Reading mutations in a nanobody against a ParE-like toxin

The target is a bacterial ParE-like toxin domain-containing protein.

Target sequence: MHLEATQTFIRRYKKLPSDIQDRAKKALELLQSNPGHPSLGHKKMAGQRDIFDLRVSQNYRITYQKIGTTAYLRKIGTHNLLRYP

Starting nanobody, numbered sequentially along the chain: QVQLVESGGGSVQAGGSLRLSCAASGNVSSIKAMGWFRQGPGKEREGVASIDSKSGSTYYTDSVKGRFTISQDNAKNTIYLQMNSLKPEDTAMYFCAGAELVVGNLLNPELYDYWGRGTQVTVSS

A model of the two together, with the target as the first chain:
């Protein structure tokens, strides 16, 4: 799976604590190589077409839109981001 | 845990050539992309050339296309920048950088985790 991201996503990601950035890198690398891995905890969000959340840690998530074999990274943040994915 | 060491900088007349090298050491297996960046006097750091280490795909900023070539030697954990037809506008400190994650535009310096100290390139008219 190929990853794309906006500049806004990248800037938000780089502002996170370094341990959260490391966990995000691991989650995204696993999404690229083995998108079905259960530790990702990702699932299609109810009421959204092709929008998924990806577990980074207990508290942190990434949302992405899947189009074909590309994941378009949308947001990264705490669990509250799921209200506005 | 990754160290990057640039070499090959120097002074050259316009129209000349230089070849930069960047050797990576430490946990080099974590690096998924490498690139060259430059910062001129009073300017922001900009991407020059980058390479996806696995696919070998290369990317160049428009002002260097056709003049600069990035390449890699995976056995030596080294990338190169061959700079031909140099112009005074190419004068800058050139930095090698490494990224653990390939996402989006590989000429974006914000994606890069590891940075060398830089090597000066000066092109006189």
């Amino acid at each position: 799976m190929h990853l794309e991201a906006t500049q806004t996503f990248i800037r938000r990601y780089k502002k996170l604590p370094s341990d959260i950035q490391d966990r995000a890198k691991k989650a995204l690398e696993l999404l690229q190589s083995n998108p079905g891995h259960p530790s990702l905890g990702h699932k299609k969000m109810a009421g959204q077409r092709d929008i998924f959340d990806l577990r980074v840690s207990q508290n942190y998530r990434i949302t992405y839109q899947k189009i074909g074999t590309t994941a378009y990274l949308r947001k990264i943040g705490t669990h509250n981001l799921l209200r506005y994915p | 845990q990754v160290q990057l060491v640039e070499s090959g900088g120097g002074s050259v007349q316009a129209g000349g050539s230089l070849r930069l090298s960047c050797a990576a050491s430490g946990n080099v297996s974590s690096i998924k992309a490498m690139g060259w960046f430059r910062q001129g006097p009073g300017k922001e750091r900009e991407g020059v050339a980058s390479i996806d280490s696995k696919s070998g795909s290369t990317y160049y900023t428009d002002s260097v296309k056709g003049r600069f070539t990035i390449s890699q030697d995976n056995a030596k954990n080294t990338i190169y920048l061959q700079m031909n037809s140099l112009k005074p506008e190419d004068t800058a400190m050139y930095f090698c950088a490494g990224a653990e994650l390939v996402v989006g535009n590989l000429l974006n310096p914000e994606l890069y985790d590891y940075w060398g100290r830089g090597t000066q390139v000066t092109v006189s008219s």

Every structure and binding outcome here comes from computation, not experiment.

Q: The binder's Gly104, in the CDR3 loop, forms a backbone-to-backbone hydrogen bond with target Leu3. What does G104V do?

A: It gives a predicted loss, and the starting design remains the running best. No reliable pose emerges. A nonpolar side chain that branches right beside the backbone may suit this pairing poorly.

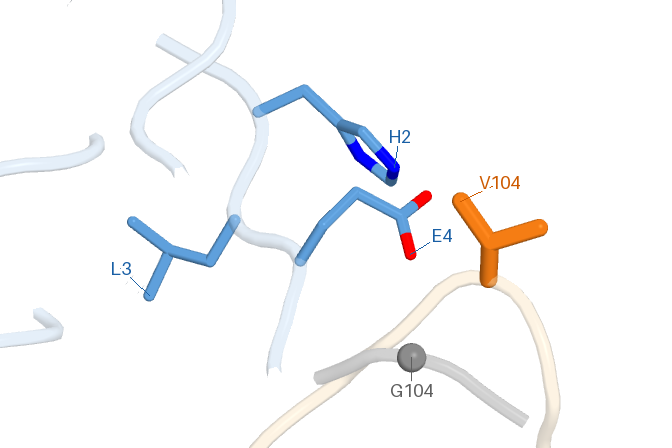
G104V near target His2, Leu3 and Glu4, with the old side chain gray, the new one orange and target residues blue. Only one of the repeated predictions is pictured each time, with dashes for its possible hydrogen bonds; the text goes by what most predictions agree on, which may be fewer bonds.

Q: The binder's Asp113 forms salt bridges with target Lys14 and Lys25. How does D113N fare?

A: This is a predicted loss, with no dependable placement on the target. Asparagine keeps roughly the same shape, so the missing negative charge is the likely cause.

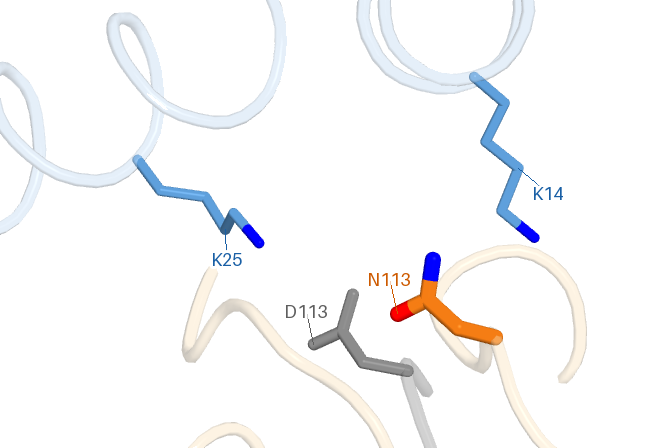
D113N with target Lys14 and Lys25.

Q: The binder's Asn108 hydrogen-bonds to target Gln7. What follows from N108D?

A: A predicted loss follows, and the pose is uncertain. Aspartate adds a charge and gives up the amide's hydrogen-bond donor, either of which could matter.

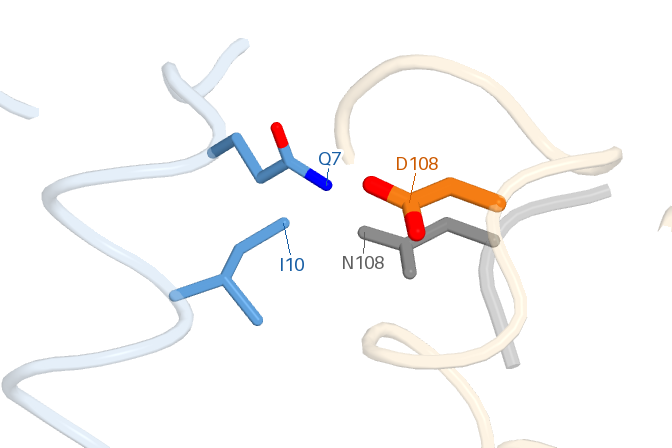
N108D with target Gln7 and Ile10.

Q: The binder's Ala99 has no steady target contact, while the backbone of Val102 hydrogen-bonds to target Gln32. What about A99L+V102P?

A: The pair brings a predicted gain and becomes the running best. Leu99 makes no steady contact either, but Pro102 rests against target Leu28 and Glu29. Binder Lys32, in CDR1, gains a salt bridge with target Glu29, and binder Asn105 bonds to the backbone of target Ala5. Proline may stiffen the loop in a useful shape, although this round cannot separate the two mutations.

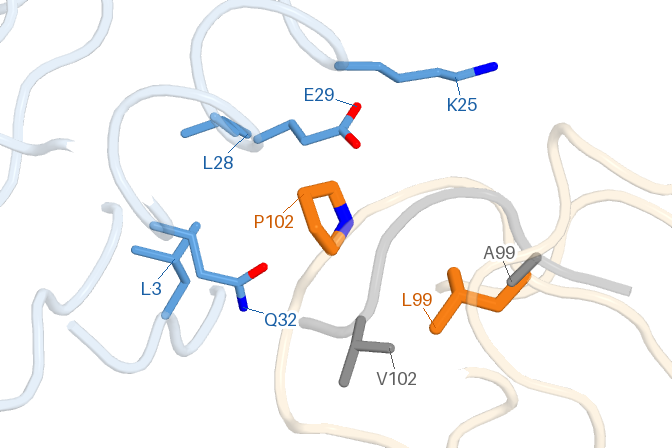
A99L+V102P with target Leu28, Glu29 and Gln32.

Q: The binder's Pro102 lies against target Leu28 and Glu29, and its Tyr112 grazes target Lys14. What does P102L+Y112F change?

A: The predicted loss is large, and no convincing pose remains. Leucine frees the backbone that proline constrained, and phenylalanine lacks tyrosine's hydroxyl. Either might be responsible.

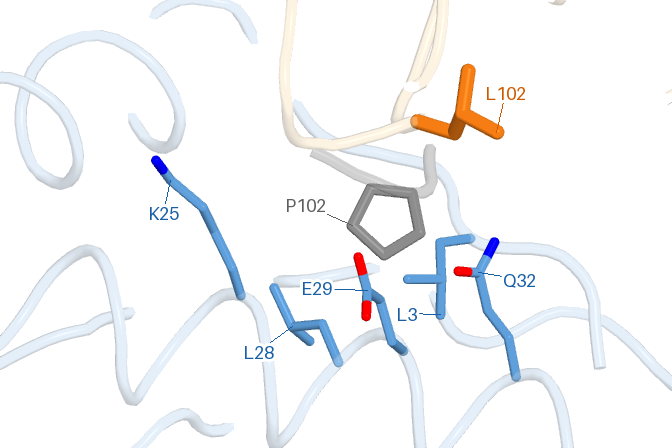
P102L with target Leu28, Glu29 and Gln32.

Q: The binder's Gly104 still pairs with the backbone of target Leu3. How does G104S turn out?

A: It earns a predicted gain and is carried forward. Ser104 keeps the pairing and adds a hydrogen bond to the Leu3 backbone. A small polar side chain apparently reinforces the hold on this target strand in a way valine cannot.

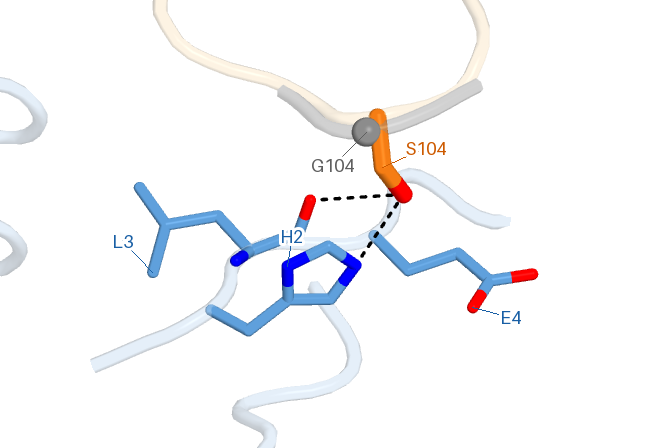
G104S with target His2, Leu3 and Glu4.

Q: The binder's Leu111 sits against Ile10 on a target helix. What happens with L111F?

A: The result is a predicted loss. Phe111 touches target Gln7, Ile10 and Arg11, and its backbone bonds to Lys14. The binder shifts, making new contacts elsewhere while losing the packing of its Glu100 on target Lys25 and its Leu101 on target Leu28. Accommodating the ring seems to cost more than the new contacts repay.

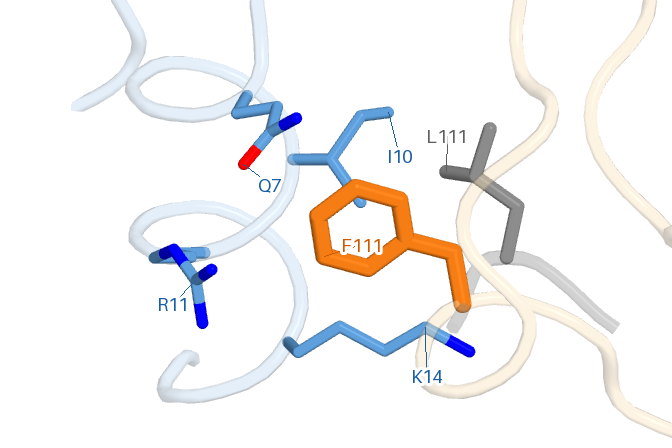
L111F with target Gln7, Ile10, Arg11 and Lys14.

Q: The binder's Leu101 nestles among target Tyr13, Lys25 and Leu28. Where does L101F lead?

A: It leads to a large predicted loss, with no trustworthy pose. Both side chains are hydrophobic, so the likely trouble is fitting a broad, rigid ring between these helical residues.

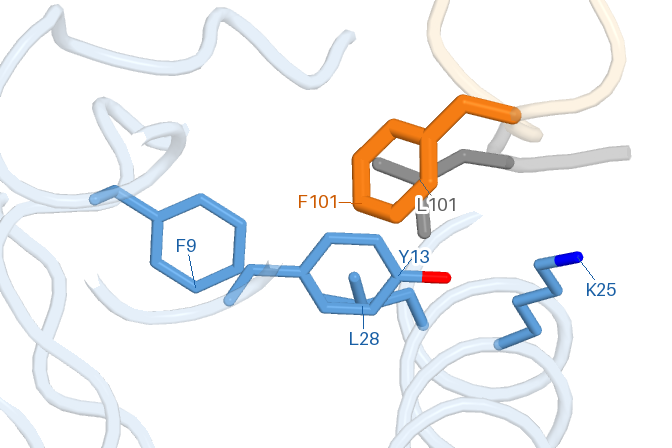
L101F with target Phe9, Tyr13, Lys25 and Leu28.

Q: The binder's Pro102 contacts target Leu28 and Glu29 and bonds through its backbone to Gln32, while binder Val103 leans on target Leu3. What comes of P102E+V103I?

A: A large predicted loss results, and the binder cannot be placed reliably. Glutamate may be repelled by target Glu29, or isoleucine may crowd Leu3.

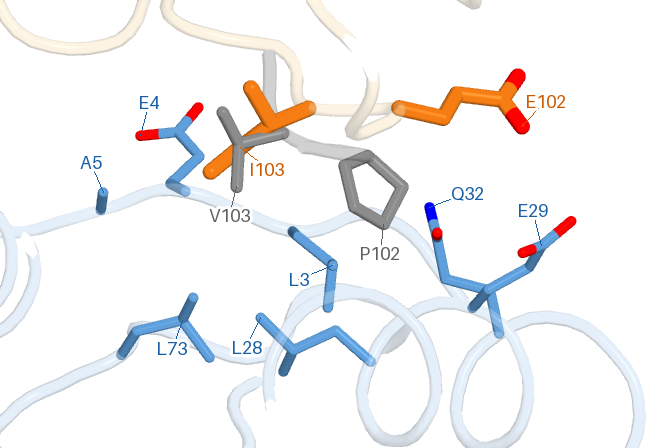
P102E+V103I with target Leu3, Leu28, Glu29 and Gln32.

Q: The binder's Leu101 touches target Tyr13, Lys25 and Leu28, and its Asp113 now has a salt bridge to Lys25 alone. How does L101I+D113E compare?

A: It comes out as a predicted loss. Glu113 keeps the salt bridge and adds a hydrogen bond to target Tyr13, but Ile101 touches only Tyr13, and binder Asn105 stops packing against target Ala5. Reduced packing is a plausible cause, though neither mutation is tested alone.

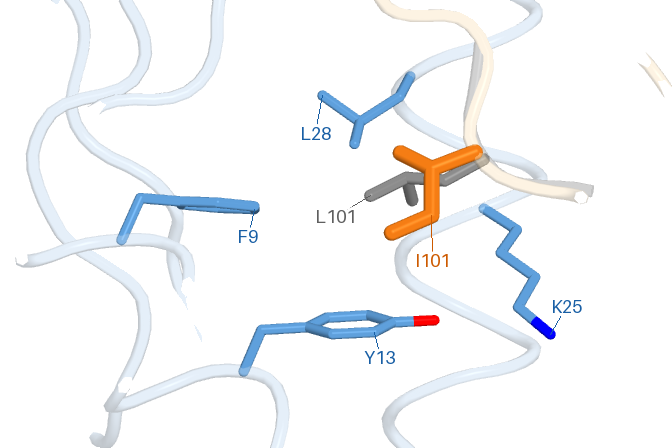
L101I with target Tyr13, Lys25 and Leu28.

Q: With the binder's Asp113 paired to target Lys25, what does D113R do?

A: Reversing the charge gives a predicted loss. Arg113 finds no lasting partner, and binder Leu101 loses contact with target Leu28. Together with D113N, this suggests that the position needs a negative charge facing the lysine.

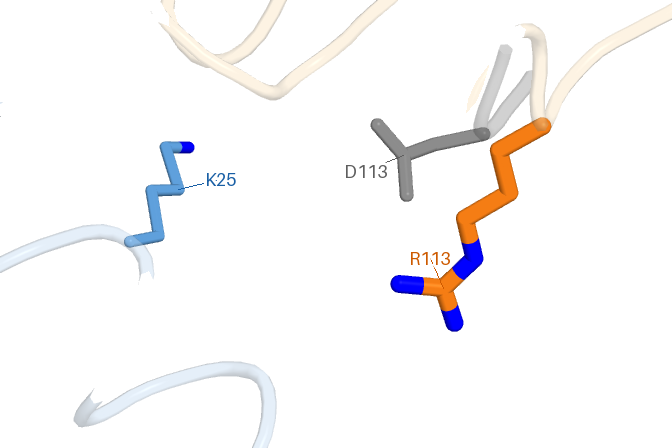
D113R with target Lys25.

Q: The binder's Asn108 now only brushes target Ile10, against which binder Leu111 packs. What is the effect of N108F+L111W?

A: The effect is a large predicted loss. Phe108 meets target Gln7, and Trp111 spreads over target Ile10, Arg11 and Lys14. The same outlying contacts appear as with L111F, while binder Asn105 loses its packing on target Ala5. The contacts alone do not explain so steep a drop.

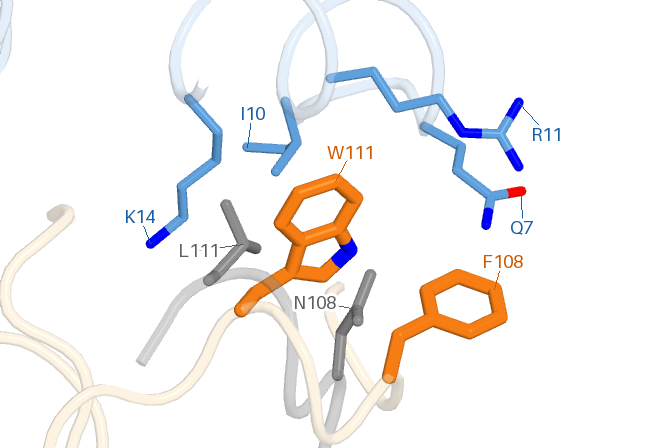
N108F+L111W with target Gln7, Ile10, Arg11 and Lys14.

Q: The binder's Pro102 faces Leu28, Glu29 and Gln32 on a target helix. How does P102Y do there?

A: It produces a large predicted loss and no settled pose. As with leucine, a bigger side chain probably cannot replace proline's compact shape and backbone restraint.

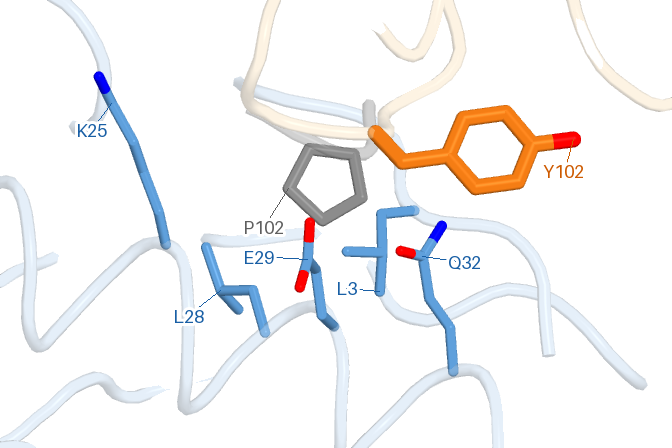
P102Y with target Leu28, Glu29 and Gln32.

Q: The binder's Ser104 hydrogen-bonds to the backbone of target Leu3, and its Leu111 covers target Ile10. What about S104D+L111A?

A: Together they cause a large predicted loss, leaving the pose unresolved. Aspartate lacks serine's side-chain donor, and alanine may be too short to cover Ile10. The blame cannot be divided between them.

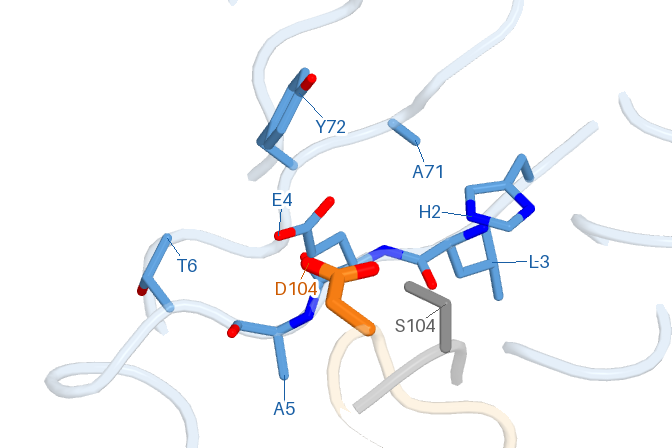
S104D with target His2, Leu3, Glu4 and Ala5.

Q: The binder's Pro102 packs against target Leu28 and Glu29. What does P102E do by itself?

A: The predicted loss is again large, with no credible pose, so this mutation does not need V103I to do harm. Charge repulsion may contribute, but every variant that replaces Pro102 fares badly, which points to losing proline itself.

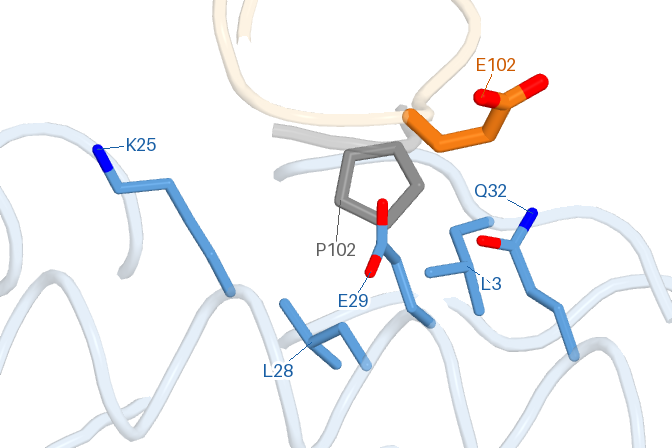
P102E with target Leu28, Glu29 and Gln32.

Q: The binder's Leu101 contacts target Tyr13, Lys25 and Leu28, while its Asn105 lies along target Glu4 and Ala5 and bonds to the Ala5 backbone. What follows from L101Y+N105H?

A: A large predicted loss follows, without a clear binding arrangement. The tyrosine echoes L101F and may be too bulky, though histidine could also disturb the bond to Ala5.

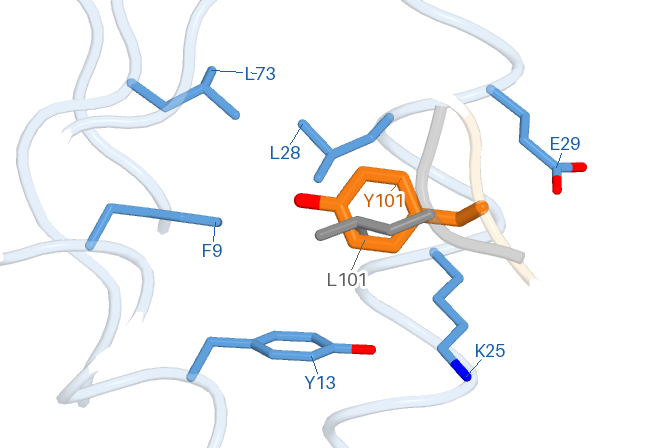
L101Y with target Phe9, Tyr13, Lys25 and Leu28.

Q: The binder's Ser104 holds the backbone of target Leu3 through hydrogen bonds. What does S104N change?

A: It yields a predicted gain and joins the running best. Asn104 keeps those bonds, packs against target His2 and hydrogen-bonds to target Gln32. Binder Pro102 picks up target Lys25, while binder Lys32 and Glu100 lose some packing but keep their salt bridges. The longer amide probably helps by reaching both the strand and the helix.

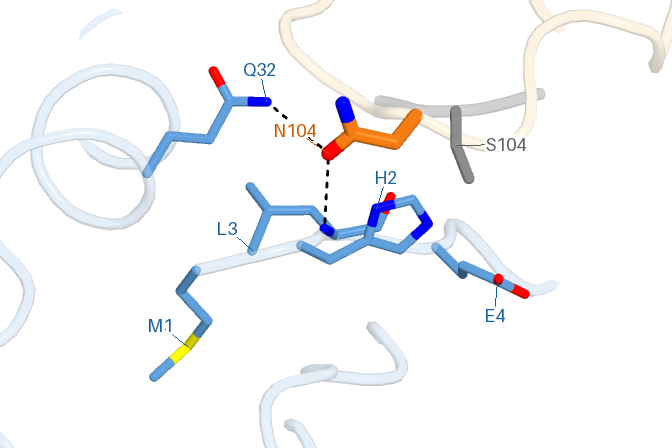
S104N with target His2, Leu3 and Gln32.

Q: The binder's Tyr112 makes only glancing contact with target Lys14. How does Y112D fare?

A: It suffers a large predicted loss. Asp112 has no stable target contact, and binder Glu110 loses its hydrogen bond to target Gln7, although binder Glu100 regains packing on target Lys25. The tyrosine may support the loop's shape, a role its target contacts would not reveal.

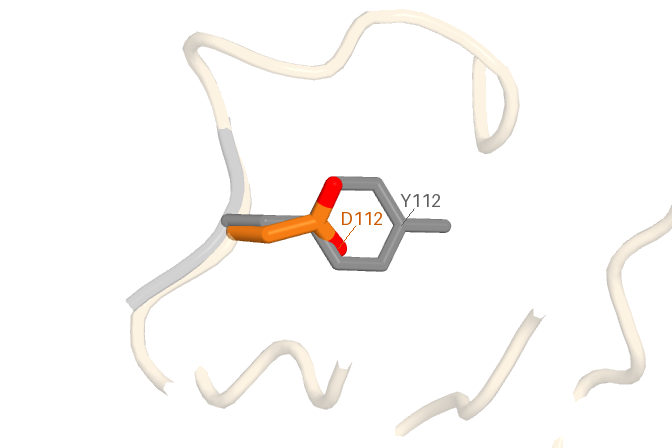
Close-up of Y112D on the binder.

The best design overall carries A99L+V102P+G104N. It shows a large predicted gain over the start, with moderate confidence in its modelled interface.

Final sequence: QVQLVESGGGSVQAGGSLRLSCAASGNVSSIKAMGWFRQGPGKEREGVASIDSKSGSTYYTDSVKGRFTISQDNAKNTIYLQMNSLKPEDTAMYFCAGLELPVNNLLNPELYDYWGRGTQVTVSS

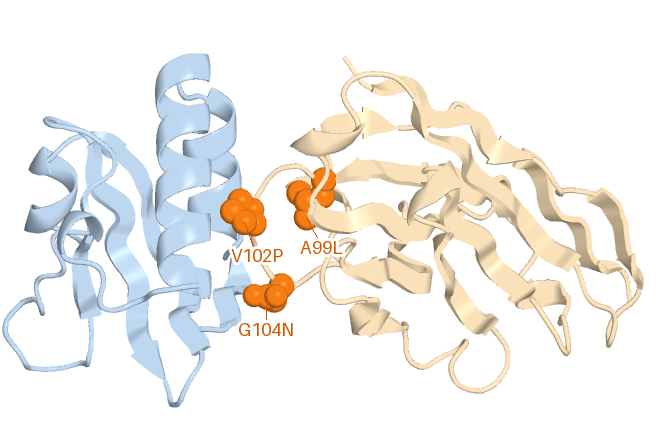
The final complex, with the target pale blue, the binder pale orange and side chains that differ from the start as orange spheres.

Against this target, the predictions favor a CDR3 that pairs with the strand around target Leu3 while fitting closely against the neighbouring helices. Along the strand, they favor a neutral hydrogen-bonding side chain at binder position 104, with asparagine ahead of serine, flanked by Val103 and Asn105. On the helices, they favor binder Leu101 against target Tyr13 and Leu28, Pro102 against target Leu28 and Glu29, and Leu111 against target Ile10.

Around that core, the best model pairs binder Glu100 with target Lys25, binder Lys32 with target Glu29, and binder Glu110 with target Gln7. The predictions also favor keeping the binder's Asn108, Tyr112 and negatively charged Asp113, even though none is a main contact in the final model. They argue against aromatic rings at 101 or 111, valine at 104, replacing Pro102, and removing or reversing the charge at 113.